The target is a TNase-like domain-containing protein from Methyloceanibacter methanicus, possibly a single domain of it.

Target sequence: MRPGVRDDRPSAKLVAVDGDSLRASNGEEYRIFAIDAPELHQTCTDAKGKEWDCGRAAKTALAKLIRSGDVSCVEKATDKYGRNVAQCRAKGVPDIGETMVREGYAIDLGRKTGFAYAGVESEARAAGKGIWAGTFQRPGEWRENNPRTD

Starting nanobody, numbered sequentially along the chain: QVQLVESGGGPVEAGGSLRLSCAASGRTSKRPSMAWFRQAPGKEREFLSVLSRGGSSASIADSVKGRFTMSRDPAKITVYLQMNGLKPEDTAVYYCAASKIIRFFNELPPDEVDDWGQGTQVTVSS

Backbone model:
Amino acid sequence: MRPGVRDDRPSAKLVAVDGDSLRASNGEEYRIFAIDAPELHQTCTDAKGKEWDCGRAAKTALAKLIRSGDVSCVEKATDKYGRNVAQCRAKGVPDIGETMVREGYAIDLGRKTGFAYAGVESEARAAGKGIWAGTFQRPGEWRENNPRTD
Amino acid sequence: QVQLVESGGGPVEAGGSLRLSCAASGRTSKRPSMAWFRQAPGKEREFLSVLSRGGSSASIADSVKGRFTMSRDPAKITVYLQMNGLKPEDTAVYYCAASKIIRFFNELPPDEVDDWGQGTQVTVSS
Repeated sequence: MRPGVRDDRPSAKLVAVDGDSLRASNGEEYRIFAIDAPELHQTCTDAKGKEWDCGRAAKTALAKLIRSGDVSCVEKATDKYGRNVAQCRAKGVPDIGETMVREGYAIDLGRKTGFAYAGVESEARAAGKGIWAGTFQRPGEWRENNPRTD
Repeated sequence: QVQLVESGGGPVEAGGSLRLSCAASGRTSKRPSMAWFRQAPGKEREFLSVLSRGGSSASIADSVKGRFTMSRDPAKITVYLQMNGLKPEDTAVYYCAASKIIRFFNELPPDEVDDWGQGTQVTVSS
């Protein structure tokens, strides 16, 4: 896929670029509504204190949810960079964002999105799902502490 | 009032071309997805094409692929259906449709359409 080129032809390929973002083949990006996943290169600690690639695991989890090829989204907002903030579903997955939080691959964004998945997040934390099995830095804090470098 | 207004239909000889237009107003102008359907006499409404606002999601029915092209004028919130190589079997009422739903891989089912136009008649003579 060529970066930065939009393609209007029907052949949409939708891929996960990290745990909370999708990109269509024409370069248009979709931010999954109400969730914040570990950054792509972020690591977490499991129940035994072992480090694991939770950012890549979150991307893989999102990719699996959309693999059916039966994905549809409802736009919720557009951010200032033109990215669509969308609530999406796939075959057998009525709410992709909710599922990401329920399985412990993302956290609820909180007040900004009306605590849409706060209850689901609490259940995931109590059950020790995914990132909740051990410890992790909240993705916003990790982003601040790990500014992009080469 | 939500409104979709089609224009550009009419009689045309086989092998000819027509360009349909659909203008959206009100809430309908903000729908992310716009589509074309058609309904021949005695037949079910047939999906033809769908296009998202940004062009990130697009589909065209195999029955018209290569002959029909859907496009969008972002400045005027208008969508078009360019129809080339018209055949008598293309005779139908053509409907513009709008939806809040973006589908990435599949046609837009009629039950996911939020707004329908009144339709414009296309009649292809042999």

All structures and binding effects described here are computed predictions, and none has been measured.

The first mutant combines G to S at position 55, in CDR2, with I to S at position 102, in CDR3. Predicted affinity decreases sharply. In the starting design, G55 only grazes target N26, while I102 packs against target Y30 and makes a backbone hydrogen bond with target C73. The mutant cannot be placed reliably. Losing a hydrophobic side chain beside the tyrosine ring is a plausible cause, though the two substitutions are not separated. The starting design remains the baseline.

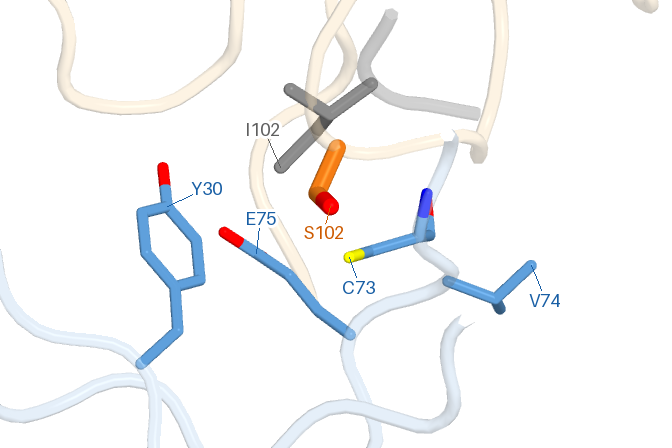
I to S at position 102, with the mutant laid onto the baseline pose, showing the old side chain in gray, the new one in orange and target Y30, C73, V74 and E75 in blue. Throughout, dashed lines are the polar contacts of just the one model drawn; only those that persist from model to model count as bonds in the text.

F to S at position 105, in CDR3, is expected to reduce affinity. F105 packs against target G69 and V71, whereas S105 hydrogen bonds to target D70. The pose shifts: binder R31 gains a salt bridge with target E28 and binder I102 gains packing on target C73, but binder E112 loses its salt bridge with target R89. The new contacts apparently do not make up for the old ones, and F105 stays.

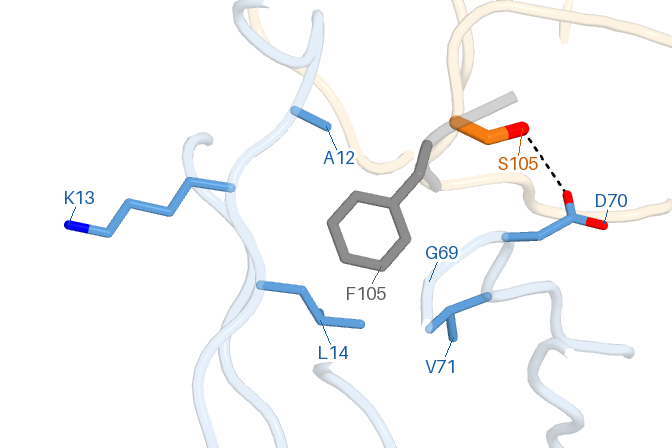
F to S at position 105, with target L14, G69, D70 and V71.

With I to R at position 101 and F to L at position 104, both in CDR3, the nanobody is expected to be a much weaker binder. Baseline I101 lies lightly against target S72, C73 and V74. F104 packs among target L14, Y30, V71 and C73, and its backbone hydrogen bonds to that of V71. No dependable pose emerges for the mutant. Leucine may fill this hydrophobic patch poorly, or arginine may be a bad neighbor for the target strand. Neither is kept.

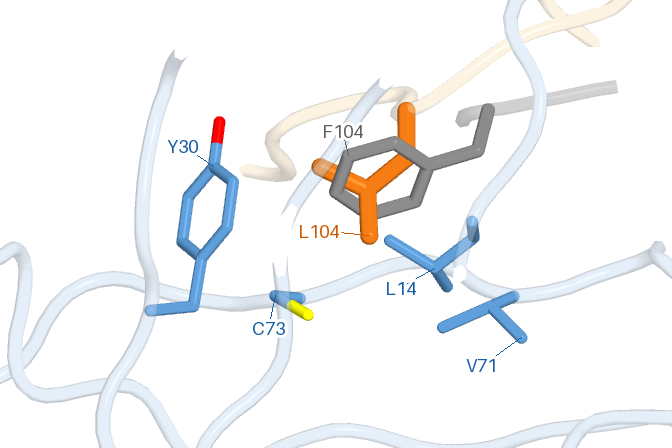
F to L at position 104, with target L14, Y30, V71 and C73.

For F to G at position 105, predicted affinity increases. The ring's packing on target G69 and V71 disappears, the pose shifts, and the G105 backbone hydrogen bonds to target S11. Since serine did not help here, small size alone is an unlikely explanation. Glycine can adopt backbone angles that other residues disfavor, which may let CDR3 settle better. This mutant becomes the baseline.

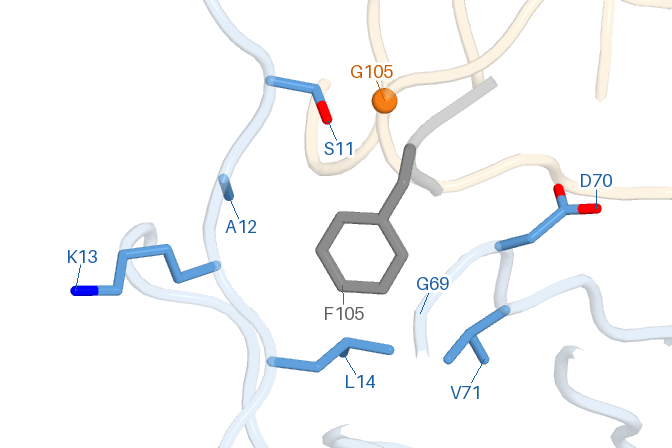
F to G at position 105, with target S11, G69, D70 and V71.

I to F at position 102 is expected to reduce affinity greatly. Both residues make the backbone hydrogen bond with target C73, but I102 packs on target E75 and F102 packs on C73. In the shifted pose, binder F104 reaches target A24, and binder residue 103 moves away from the like charge of target R89. However, binder P32 leaves target E75 and binder G54 loses its hydrogen bond to target N26. The ring may be the wrong shape for this spot, displacing CDR1 and CDR2. I102 is retained.

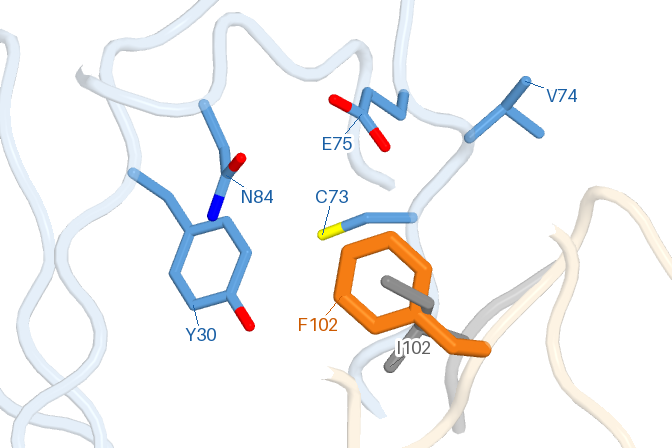
F to Y is not the only aromatic substitution drawn in this way: here I to F at position 102 appears with target Y30, C73, V74 and E75.

Predicted affinity decreases steeply with F to Y at position 104. The backbone bond to target V71 survives, but the ring trades its packing on target Y30, V71 and C73 for A12 and A24, keeping L14 and hydrogen bonding to Y30. The pose shifts, and binder R103 exchanges packing on target S72 for a hydrogen bond. Binder P32 and G54 again lose target E75 and N26. A hydroxyl needs room and a polar partner, which probably draws the ring out of its hydrophobic seat. The baseline keeps F104.

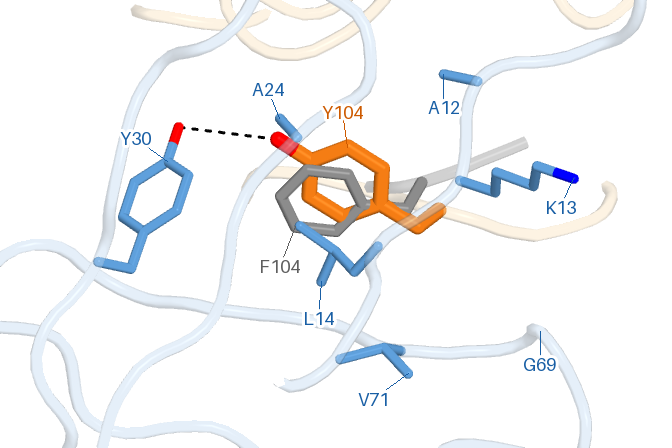
F to Y at position 104, with target A12, L14, A24, Y30 and V71.

The next mutant carries G to A at position 54 and S to R at position 56, both in CDR2, and is expected to bind much more weakly. In the baseline, the G54 backbone hydrogen bonds to target N26. S56 pairs with the backbone of target A12, hydrogen bonds to target E28 and Y30, and packs on E28. Afterward A54 only brushes E28, and R56 has no lasting contact. As the pose moves, binder S52 gains a hydrogen bond to E28, while binder P32 and R103 lose their packing on target E75 and S72. Larger residues seem to disrupt this close polar fit, and both are dropped.

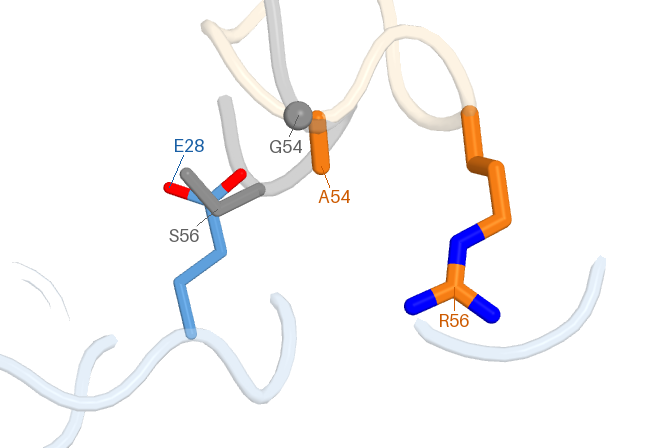
G to A at position 54 and S to R at position 56, with target E28 and the baseline laid onto the new pose.

Together, S to G at position 57 in CDR2 and R to K at position 103 in CDR3 are expected to enhance affinity. S57 just touches target S11, and G57 makes no persistent contact. R103 forms a salt bridge with target D70 and packs on target S72. In the shifted pose, K103 hydrogen bonds to S72 and, like the arginine, sits near the positive charge of target R89. Trading away a salt bridge does not obviously explain a gain, and neither substitution can be credited alone. Both enter the baseline.

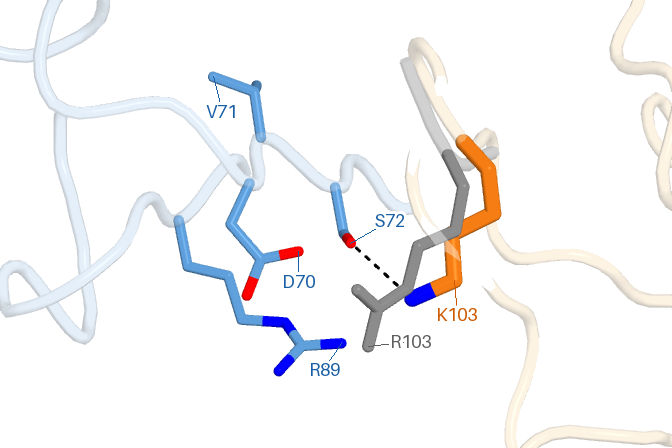
R to K at position 103, with target D70, V71, S72 and R89.

I to P at position 102 brings a large decrease in predicted affinity. In the current baseline, I102 packs on target Y30, C73 and E75 and keeps its backbone bond with C73. The mutant has no trustworthy pose. Proline lacks an amide hydrogen and pairs poorly with a strand. Taken with the phenylalanine result, this suggests that both backbone pairing and side-chain shape matter here. The baseline is unchanged.

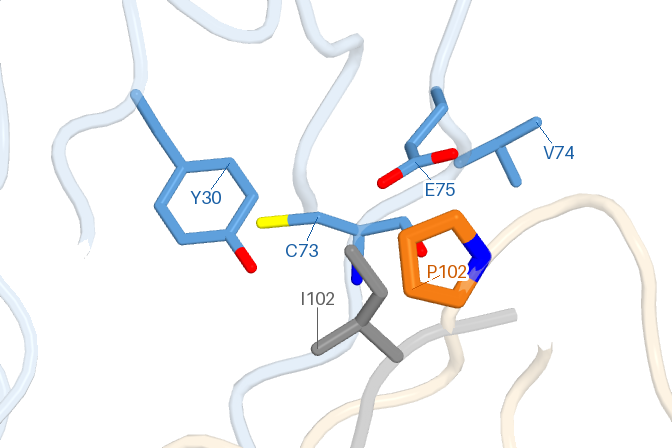
I to P at position 102, with target Y30, C73, V74 and E75 and the mutant laid onto the baseline pose.

A much weaker binder is expected from F to V at position 104. F104 spans target L14, Y30, V71 and C73, whereas the mutant finds no convincing placement. Valine is hydrophobic but probably too short to cover the patch. With tyrosine also disfavored, the site appears to prefer a large, wholly nonpolar ring, and F104 stays.

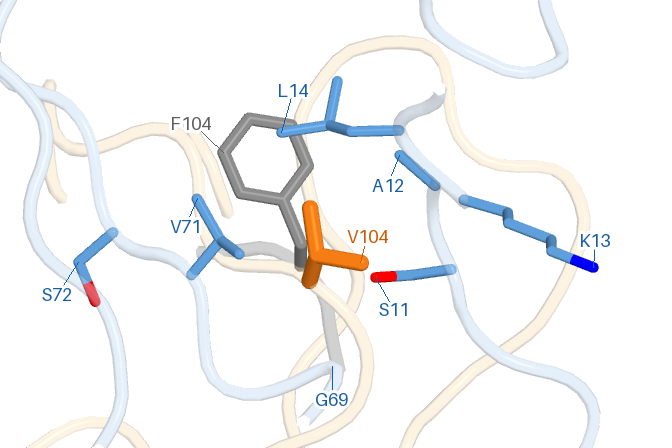
F to V at position 104, with target A12, L14, V71 and S72.

Predicted affinity decreases when G to S at position 54 is paired with K to R at position 103. G54 now skims the target around A24, S25, N26, E28 and Y30, while S54 makes a backbone hydrogen bond to N26 and packs on E28. R103 replaces the lysine's hydrogen bond to target S72 with packing and restores the salt bridge with target D70. The pose shifts, and binder S56 gains a hydrogen bond to target Y30. These seemingly favorable contacts do not explain the decline. The baseline keeps G54 and K103.

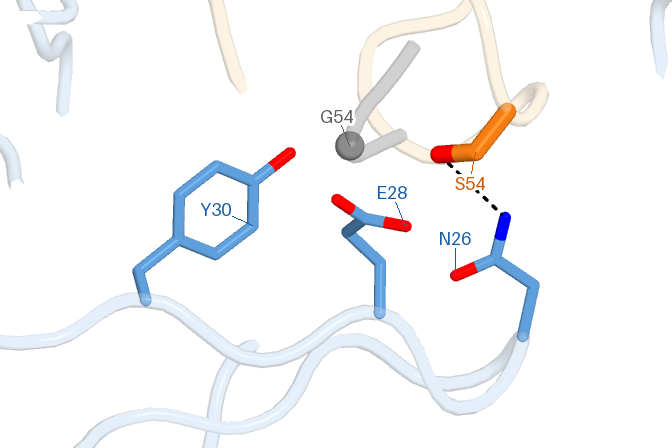
G to S at position 54, with target N26, E28 and Y30 and the baseline laid onto the new pose.

Combining S to K at position 56 with G to V at position 105 is expected to reduce affinity severely. In the baseline, S56 only grazes target S25, and G105 only grazes target A12. The mutant's position on the target is uncertain. Branched valine could restrict the CDR3 backbone, and lysine, like arginine earlier, may be too long for CDR2. Neither is carried forward.

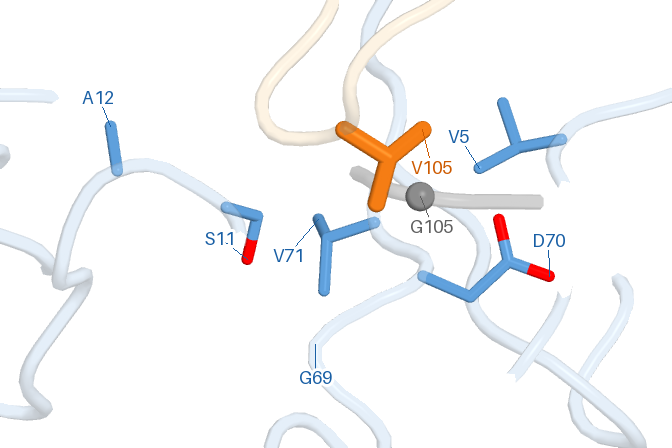
G to V at position 105, with target S11, A12, D70 and V71.

With G to A at position 105 alone, predicted affinity decreases markedly. G105 makes only slight contact with target A12. A105 packs on target D70, and neighboring binder N106 loses its own packing on that residue. So large an effect from one methyl group supports the idea that the loop benefits from glycine's backbone freedom. G105 remains.

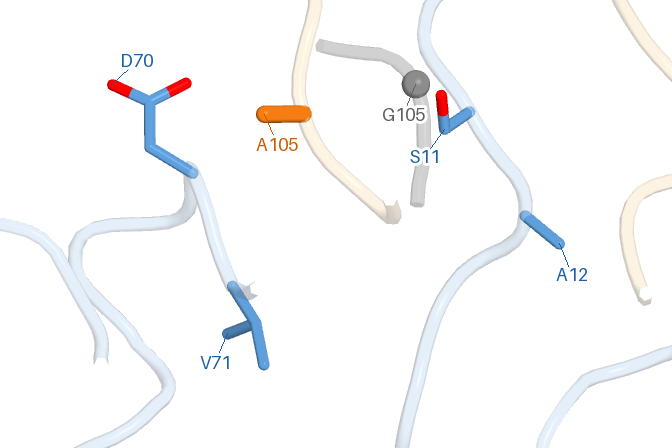
G to A at position 105, with target S11, A12, D70 and V71.

K to G at position 103, together with G to L at position 105, is expected to give a far weaker binder. The substitutions remove the side chain that hydrogen bonds to target S72 and add bulk where glycine lay close to target A12. No reliable pose results. The alanine mutant suggests that losing G105 could be enough, so little can be concluded about position 103. The baseline stands.

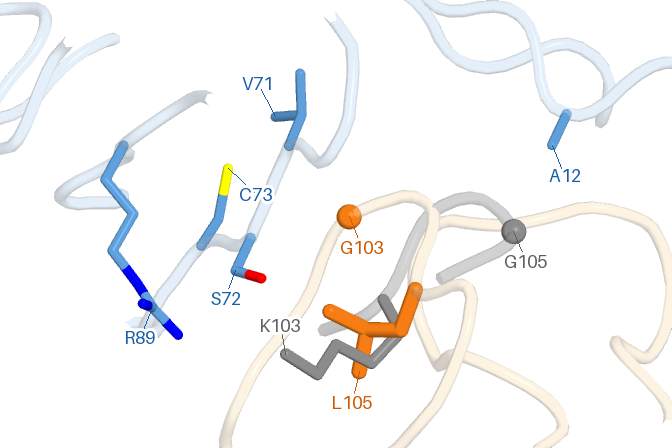
K to G at position 103 and G to L at position 105, with target A12, V71, S72 and R89 and the mutant laid onto the baseline pose.

For I to V at position 101 with E to P at position 107, both in CDR3, predicted affinity increases. V101 brushes the same target residues as I101, namely S72, C73, V74 and R89, and neither residue at 107 holds a contact with the target. The pose shifts, but the contacts offer no explanation. Valine may fit more easily, or proline may stiffen the loop in a useful shape. Both substitutions join the baseline.

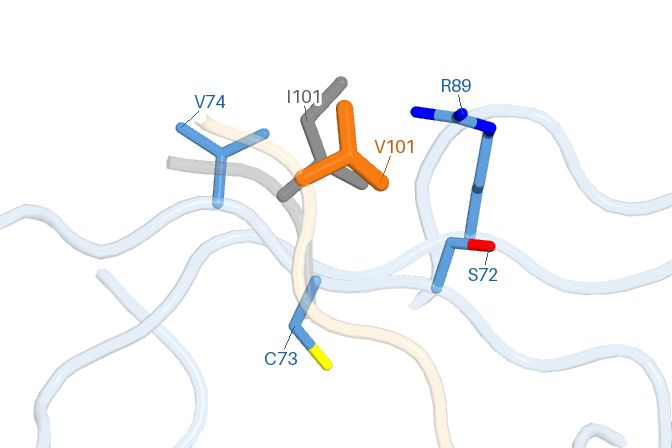
I to V at position 101, with target S72, C73, V74 and R89.

G to N at position 55 with N to P at position 106 leaves predicted affinity essentially unchanged. The G55 backbone hydrogen bonds to target Y30, whereas N55 only skims target K13 and S25. N106 hydrogen bonds to target D70 and the backbone of target V71, and P106 merely brushes D70. In the shifted pose, binder K103 loses its bond to target S72, but the backbones of binder G54 and S56 gain hydrogen bonds to S25. Gains and losses may cancel, and the baseline is retained.

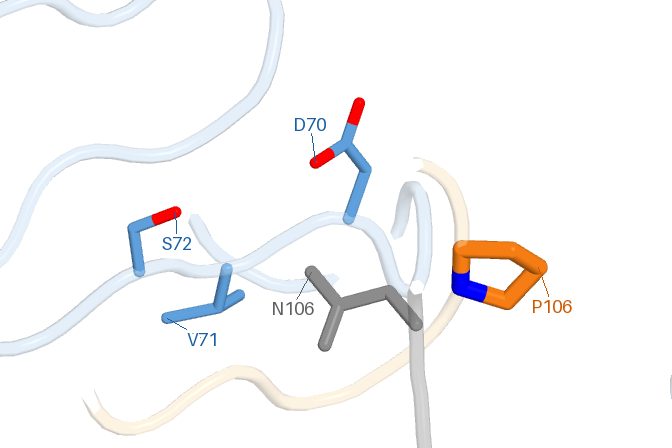
N to P at position 106, with target D70, V71 and S72.

V to L at position 101 plus N to W at position 106 is expected to reduce affinity substantially. L101 still grazes target C73, V74 and R89 but no longer S72. W106 packs on target D70 in place of the asparagine's hydrogen bonds to D70 and V71. The pose shifts, and binder F104 regains its backbone bond with target V71. Because the proline mutant gave up the same asparagine bonds without a net cost, the bulk of tryptophan or the shape of leucine may be the problem. Neither is adopted.

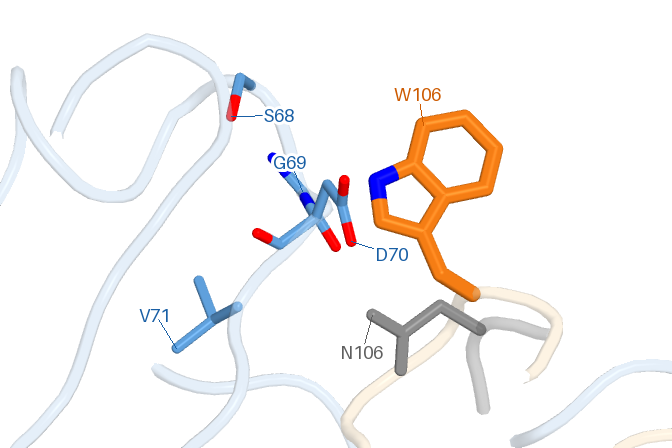
N to W at position 106, with target S68, G69, D70 and V71 and the baseline laid onto the new pose.

The best design carries S to G at position 57, I to V at position 101, R to K at position 103, F to G at position 105 and E to P at position 107. It is expected to be a much stronger binder than the starting nanobody, and its interface is modelled with confidence.

Final sequence: QVQLVESGGGPVEAGGSLRLSCAASGRTSKRPSMAWFRQAPGKEREFLSVLSRGGSGASIADSVKGRFTMSRDPAKITVYLQMNGLKPEDTAVYYCAASKVIKFGNPLPPDEVDDWGQGTQVTVSS

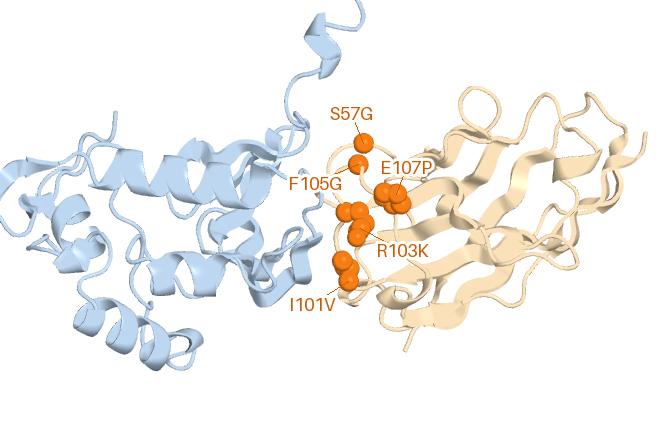
The final complex, with the target in pale blue, the binder in pale orange and the side chains that differ from the start as orange spheres.

Against this target, the predictions favor a CDR3 that lies along the strand from target S72 to E75 and covers the adjacent hydrophobic patch. Binder position 102 suits a branched aliphatic residue, isoleucine, which packs on target Y30 and E75 and pairs with the backbone of C73. Position 104 suits phenylalanine, set among target L14, Y30, V71, S72 and C73. Position 105 does best as glycine, despite making little contact.

Polar contacts surround this core. Binder K103 hydrogen bonds to target S72 despite the nearby R89, and binder N106 bonds to target D70 and V71, though it appears replaceable. Binder R53 and E112 form salt bridges with target E75 and R89 but were never varied. In CDR2, where the G55 backbone bonds to target Y30, small residues are generally favored. G57, V101, K103 and P107 belong to the best design, but each arrived with another substitution.

The predictions argue against proline or phenylalanine at 102, tyrosine or valine at 104, and replacing glycine at 105. Less certainly, because they were only tried in pairs, they also disfavor serine at 102, leucine at 104, side chains at 54, long basic residues at 56, arginine or leucine at 101 and tryptophan at 106. A new hydrogen bond or salt bridge does not by itself raise predicted affinity, so each substitution is best judged by how the whole binder sits afterward.